The target is a DnaA N-terminal domain-containing protein from Actinomycetota.

Target sequence: MELQEIRNRWNEVLDAVLEVDRVSWLSFFDARLAEFDGTVLTLDFSDARKLSSSHEFSQVRINQHQILTQAIYKVFNIEVRIAEQ

Starting nanobody, numbered sequentially along the chain: QVQLQESGGGLVQAGGSLRLSCAASGNIFGFDRVGWYRQAPGKEREFVAGIQTGTSLYADSVKGRFTISRDNAKNTVYLQMNSLKPEDTAVYYCAAYDNDSPRTYWGQGTQVTVSS

In silico complex, binder last:
Amino acid sequence: MELQEIRNRWNEVLDAVLEVDRVSWLSFFDARLAEFDGTVLTLDFSDARKLSSSHEFSQVRINQHQILTQAIYKVFNIEVRIAEQ
Amino acid sequence: QVQLQESGGGLVQAGGSLRLSCAASGNIFGFDRVGWYRQAPGKEREFVAGIQTGTSLYADSVKGRFTISRDNAKNTVYLQMNSLKPEDTAVYYCAAYDNDSPRTYWGQGTQVTVSS
Repeated sequence: MELQEIRNRWNEVLDAVLEVDRVSWLSFFDARLAEFDGTVLTLDFSDARKLSSSHEFSQVRINQHQILTQAIYKVFNIEVRIAEQ
Repeated sequence: QVQLQESGGGLVQAGGSLRLSCAASGNIFGFDRVGWYRQAPGKEREFVAGIQTGTSLYADSVKGRFTISRDNAKNTVYLQMNSLKPEDTAVYYCAAYDNDSPRTYWGQGTQVTVSS
């Protein structure tokens, strides 16, 4: 599966996130899909968040990633991990 | 190719209303998502409202006071802002997102100032 295939149906993934948690949907609203190596899907927020910031692993963010990976599984039947850059 | 231009900002007293417009040179309906963001001096840019096909969502701080809408005939997205408060003072930006492209399109921003 290639990155462009994920991009083509990304709105279905976001819809599946919305069905579970509106806060998680909002947290990924401005994500761009930067890379996919077959296992790790890398999200980019730099355009919407121009300031340099450290990506801290809060429990809330970990839970949001789990919601997102479950939504990706629902749409594509693949298991991925989420990275942010 | 696509350019976004915000308008409708200005000075208004607390409790007043403003309607912001985000006009596109291309087809704004062709984007997957359109959102409004704001940035006050010394603060990070924050999400205000967004619209994806059939669904609009709002930041908690504006829910019930602001409404995002779309007019396809005019190729424009609006932000109706009611019951304005001094803490709504910021530069407001619209952004358009296309899943098929790695780029986000931003407007230049419009200033909203709410006086008490």

All structures here are computed, and each effect on binding is judged from a prediction of the interface, not measured.

## Thr104Asn

With Thr104Asn in CDR3, predicted binding is essentially unchanged. The binder's Thr104 rests against target Asp47, but the variant has no reliably modelled pose, so what the asparagine does is uncertain. The starting design remains the parent.

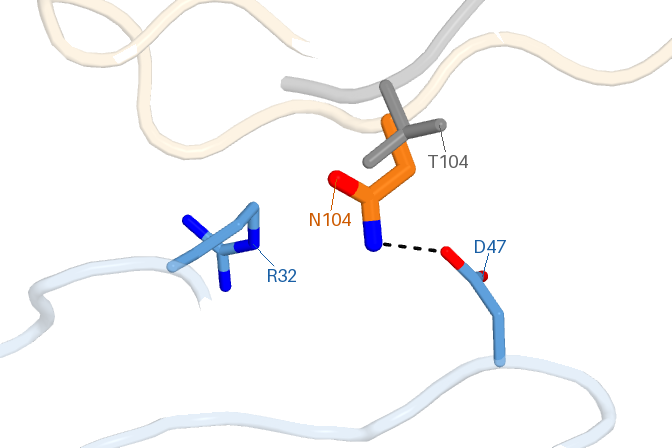
Thr104Asn near target Arg32 and Asp47, with the old side chain gray, the new one orange and target residues blue. Only one of the repeated predictions is pictured each time, with dashes for its possible hydrogen bonds; the discussion ignores those that don't recur across predictions.

## Leu57Tyr

The CDR2 mutation Leu57Tyr is predicted to be tolerated. Leucine lies against target Arg22, Trp25 and Leu26, while tyrosine keeps Arg22 and Trp25 but loses Leu26. The larger ring brings no apparent benefit and is not kept.

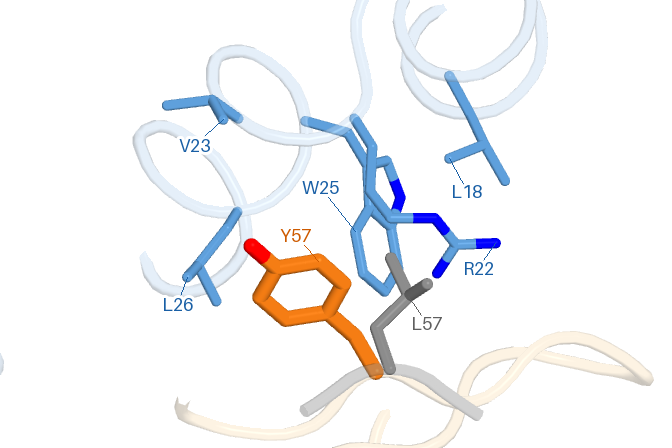
Leu57Tyr beside target Arg22, Trp25 and Leu26.

## Gln52Leu

Gln52Leu, in CDR2, leaves computed binding about level. Glutamine hydrogen-bonds to target Asp15 and touches Trp25; leucine instead sits against Asn11, Leu14 and Trp25. Binder Asp32 and Arg33 lose their hydrogen bonds to target Asn11, while binder Tyr37 gains one to target Asp30. Polar losses may cancel the added packing, and the parent stands.

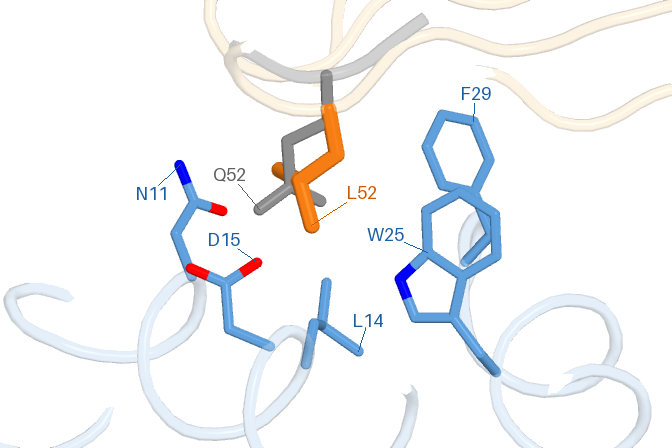
Gln52Leu among target Asn11, Leu14, Asp15 and Trp25.

## Arg103Trp

The calculation is indifferent to Arg103Trp in CDR3. Arginine only grazes target Arg32 and Asp47, and tryptophan grazes just Arg32, suggesting a peripheral position. The mutation is left behind.

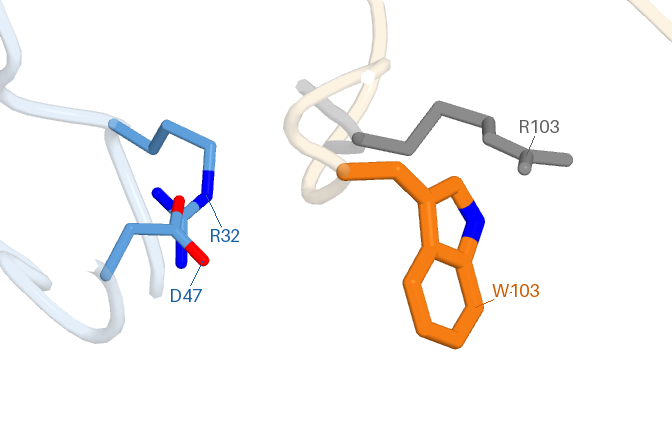
Arg103Trp near target Arg32 and Asp47.

## Tyr97Gln and Asn99Tyr

Together, Tyr97Gln and Asn99Tyr in CDR3 reduce predicted binding. In the parent, Tyr97 lies against target Phe29 and Asp30, and Asn99 touches target Trp10 and hydrogen-bonds to Asn11. The variant cannot be placed with confidence. Either mutation could be responsible, and both are dropped.

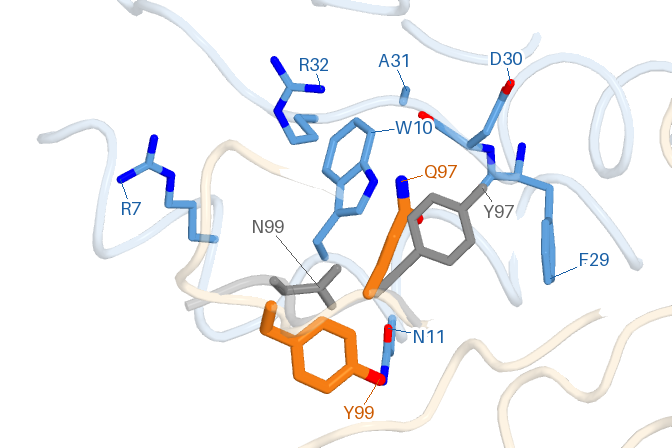
Tyr97Gln and Asn99Tyr laid onto the parent's pose, near target Trp10, Asn11, Phe29 and Asp30.

## Leu57Gln

Leu57Gln improves predicted binding. The CDR2 glutamine keeps contact with target Arg22 and Trp25 and trades Leu26 for Leu18. Target Arg22 now hydrogen-bonds to the backbone of binder Tyr58 and forms a salt bridge with binder Asp60, though it also comes close to the like-charged binder Lys63. A slim polar side chain may suit this arginine better than leucine or tyrosine does. This variant becomes the parent.

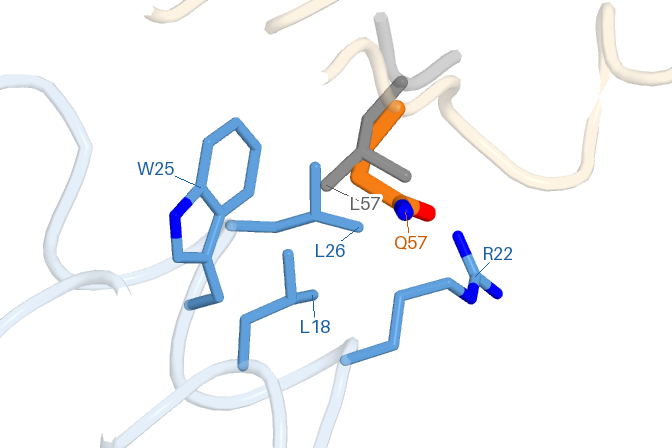
Leu57Gln with target Leu18, Arg22, Trp25 and Leu26.

## Gln52Ala

Computed binding goes up with Gln52Ala. In this parent, the CDR2 glutamine hydrogen-bonds to target Asp15 and the Asn11 backbone and lies against Trp25. Alanine hardly reaches the target, but neighboring binder Thr53 gains a hydrogen bond to target Asn11. Removing bulk, which leucine did not do, may let the loop settle better. Ala52 is carried forward.

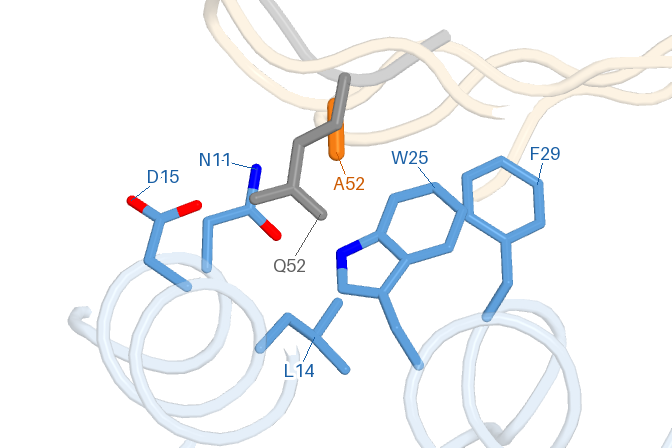
Gln52Ala near target Asn11, Asp15 and Trp25.

## Asp100Ser

Asp100Ser in CDR3 is favored by the calculation. Aspartate hydrogen-bonds to target Gln4, whereas serine only brushes Gln4 and Arg7, so the contacts do not explain the gain. One possibility is that a charge is costly to hold here without a salt bridge. Ser100 joins the parent.

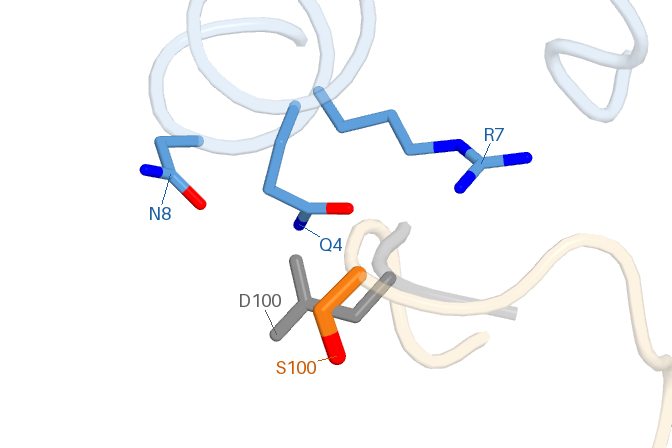
Asp100Ser beside target Gln4, Arg7 and Asn8.

## Asn99Asp

Asn99Asp in CDR3 is predicted to be strongly damaging. Asparagine touches target Trp10 and hydrogen-bonds to Asn11; aspartate loses both and lies against Arg7. Binder Asp32 also loses its backbone hydrogen bond to target Asn11, and binder Arg33 comes off target Leu14. The shape is nearly identical, so the added charge or the lost amide hydrogen-bond donor is the likely cause. Asn99 stays.

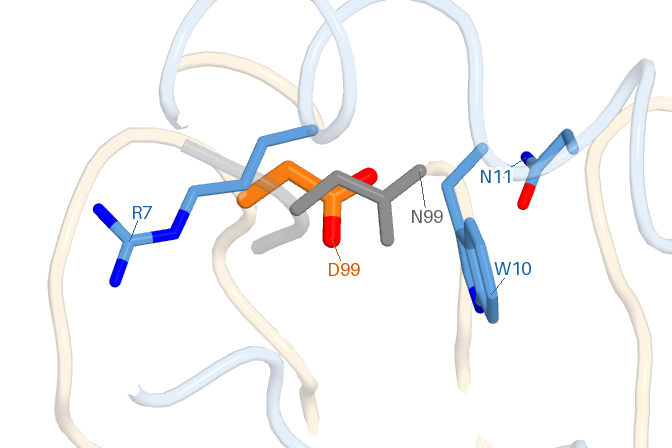
Asn99Asp with target Arg7, Trp10 and Asn11.

## Tyr97Trp and Pro102Asp

Combining Tyr97Trp and Pro102Asp in CDR3 makes little difference to predicted binding. Tryptophan rests on target Asp30 as tyrosine does. Asp102 replaces proline's backbone hydrogen bond to target Arg32 with a salt bridge, while binder Thr104 shifts its hydrogen bond from target Arg32 to Asp47. The mutations could be individually neutral or could offset each other, and the pair is not adopted.

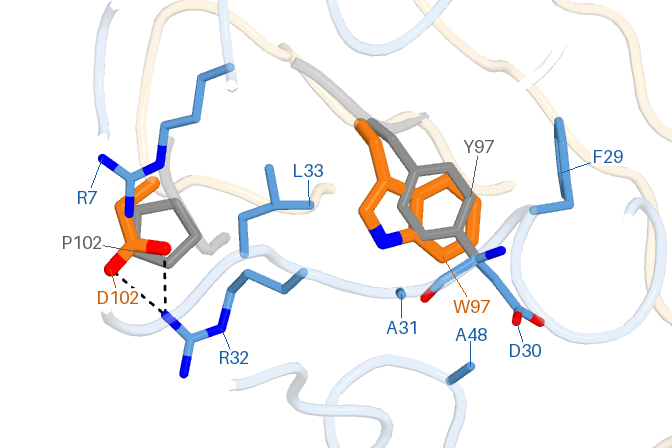
Tyr97Trp and Pro102Asp near target Asp30 and Arg32.

## Gly50Ala

With Gly50Ala in CDR2, computed binding goes down sharply. Glycine is just within reach of target Trp25 and Phe29. The added methyl presses against both, and binder Phe47 loses contact with target Phe29. These rings seem to need the space that glycine leaves, and Gly50 is retained.

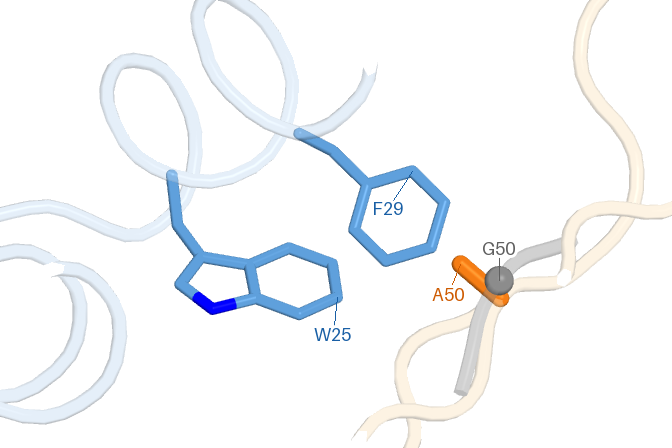
Gly50Ala facing target Trp25 and Phe29.

## Val34Phe

The calculation strongly disfavors Val34Phe in CDR1. Both side chains make only marginal contact with target Phe29, so the effect is probably indirect. Binder Arg33 comes away from target Leu14, and binder Thr104 loses its hydrogen bond to target Arg32. The bulky ring may disturb the nanobody's own packing, and it is discarded.

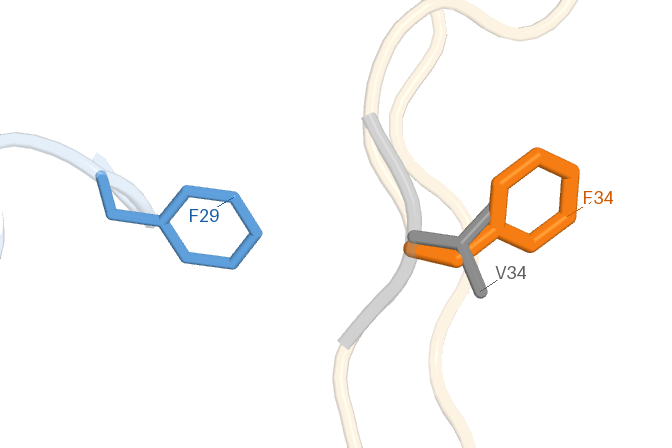
Val34Phe near target Phe29.

## Pro102Asp and Thr104Arg

Pairing Pro102Asp with Thr104Arg in CDR3 is predicted to be advantageous. Both original residues hydrogen-bond to target Arg32, the proline through its backbone. Now Asp102 forms salt bridges with target Arg7 and Arg32, and Arg104 with target Asp30 and Asp47. Binder Tyr37 also engages target Asp30 and Leu51, while binder Tyr97 leaves Asp30. Charge complementarity plausibly explains the gain, although neither mutation is tested alone. Both enter the parent.

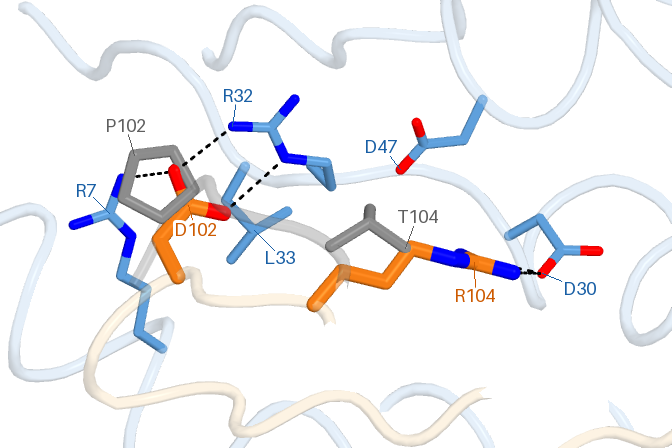
Pro102Asp and Thr104Arg with target Arg7, Asp30, Arg32 and Asp47.

## Arg33Asn and Arg104Lys

Predicted binding is greatly reduced by Arg33Asn in CDR1 together with Arg104Lys in CDR3. The parent's Arg33 lies along target Leu14 and Phe29 and hydrogen-bonds to the backbone of Phe29 and Ala31; its Arg104 bridges target Asp30 and Asp47. No dependable pose emerges for the variant. Asparagine lacks arginine's reach and lysine its forked head group, but their effects cannot be separated. Both arginines stay.

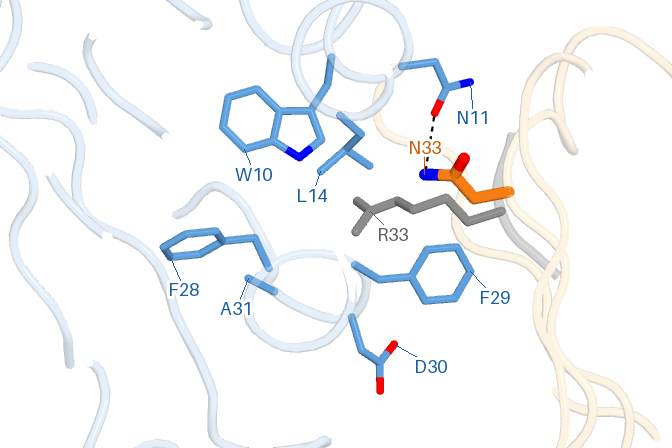
Arg33Asn with target Leu14, Phe29 and Ala31.

## Gly50Gln and Asp102Ala

Gly50Gln in CDR2 plus Asp102Ala in CDR3 lowers computed binding steeply. Glutamine pushes against target Trp25 and Phe29, which glycine scarcely meets. Ala102 touches target Arg7 and Arg32 but cannot form aspartate's salt bridges, and binder Arg33 loses its hydrogen bond to the target Ala31 backbone. Given the Gly50Ala result, crowding alone might suffice, so the cost of losing Asp102 is unknown. Neither mutation is kept.

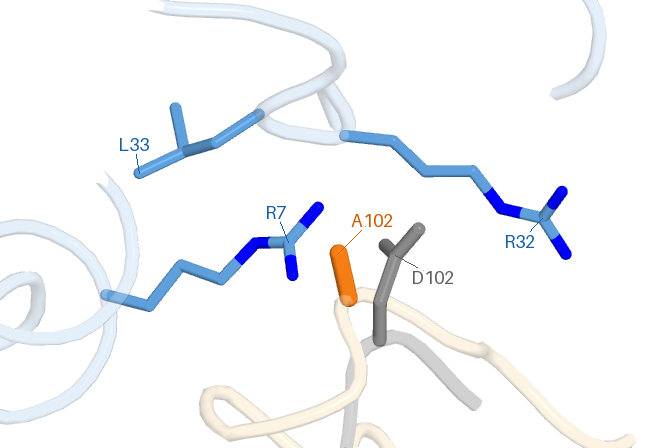
Asp102Ala beside target Arg7 and Arg32.

## Ser100Gln

Ser100Gln in CDR3 leaves predicted binding about where it was. In this parent, serine hydrogen-bonds to target Asn8 and, through its backbone, to Gln4. Glutamine does the same and adds some packing against Asn8. Either neutral polar residue appears to serve, and serine remains.

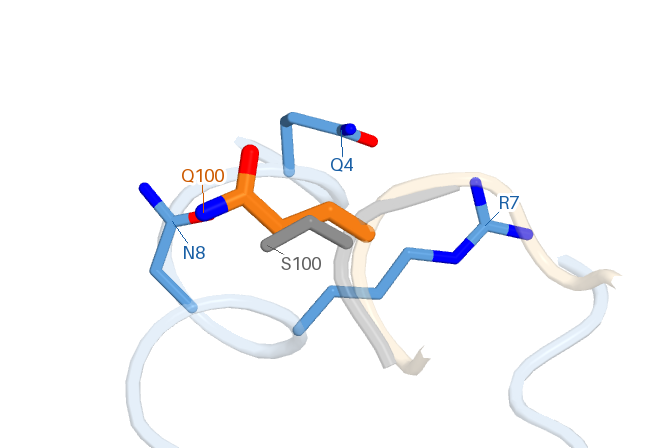
Ser100Gln near target Gln4 and Asn8.

## Tyr97Glu

Tyr97Glu in CDR3 is disfavored by the calculation. Tyrosine lies against target Arg32, whereas glutamate only skims Ala31 and Arg32 and forms no salt bridge. Binder Gln57 also loses a contact it has in this parent with target Leu26. The ring's packing seems more useful than an opposite charge, so Tyr97 is kept.

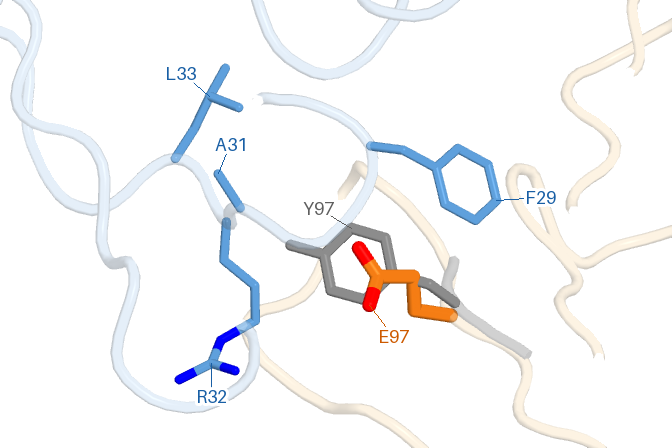
Tyr97Glu near target Ala31 and Arg32.

## The final design and the target's preferences

The best design carries Gln52Ala, Leu57Gln, Asp100Ser, Pro102Asp and Thr104Arg. Its predicted binding is far better than that of the starting nanobody, and its interface is modelled with confidence.

Final sequence: QVQLQESGGGLVQAGGSLRLSCAASGNIFGFDRVGWYRQAPGKEREFVAGIATGTSQYADSVKGRFTISRDNAKNTVYLQMNSLKPEDTAVYYCAAYDNSSDRRYWGQGTQVTVSS

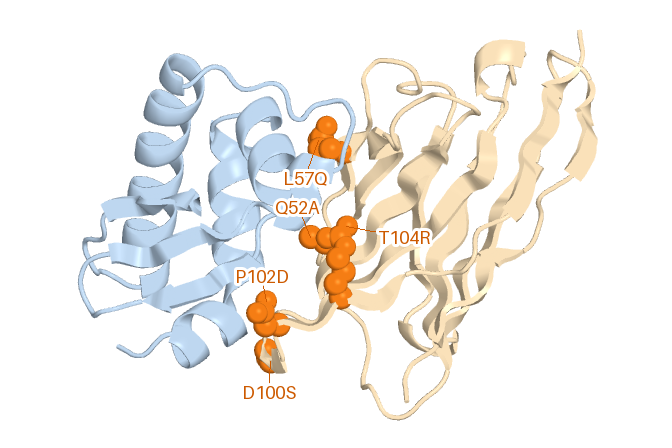
The whole final complex, with the target pale blue, the binder pale orange and side chains that differ from the start as orange spheres.

Around target Leu14, Trp25, Leu26 and Phe29, the predictions favor leaving room: glycine at binder position 50 and alanine at 52. Binder Arg33 and Phe47 supply the packing here, though neither is varied alone. Beside target Arg22, they favor glutamine at binder 57, with binder Asp60 providing a salt bridge.

Along target Gln4, Asn8 and Asn11, the calculation prefers neutral hydrogen-bonding residues, with asparagine at binder 99 and serine or glutamine at 100. For the charged patch it favors binder Asp102 and Arg104 as a pair, facing target Arg7 and Arg32, and Asp30 and Asp47, respectively. An aromatic ring appears to suit binder 97.

The predictions argue against a side chain at binder 50, a bulky ring at 34, acidic residues at 97, 99 or 100, and replacing Arg33 and Arg104 together.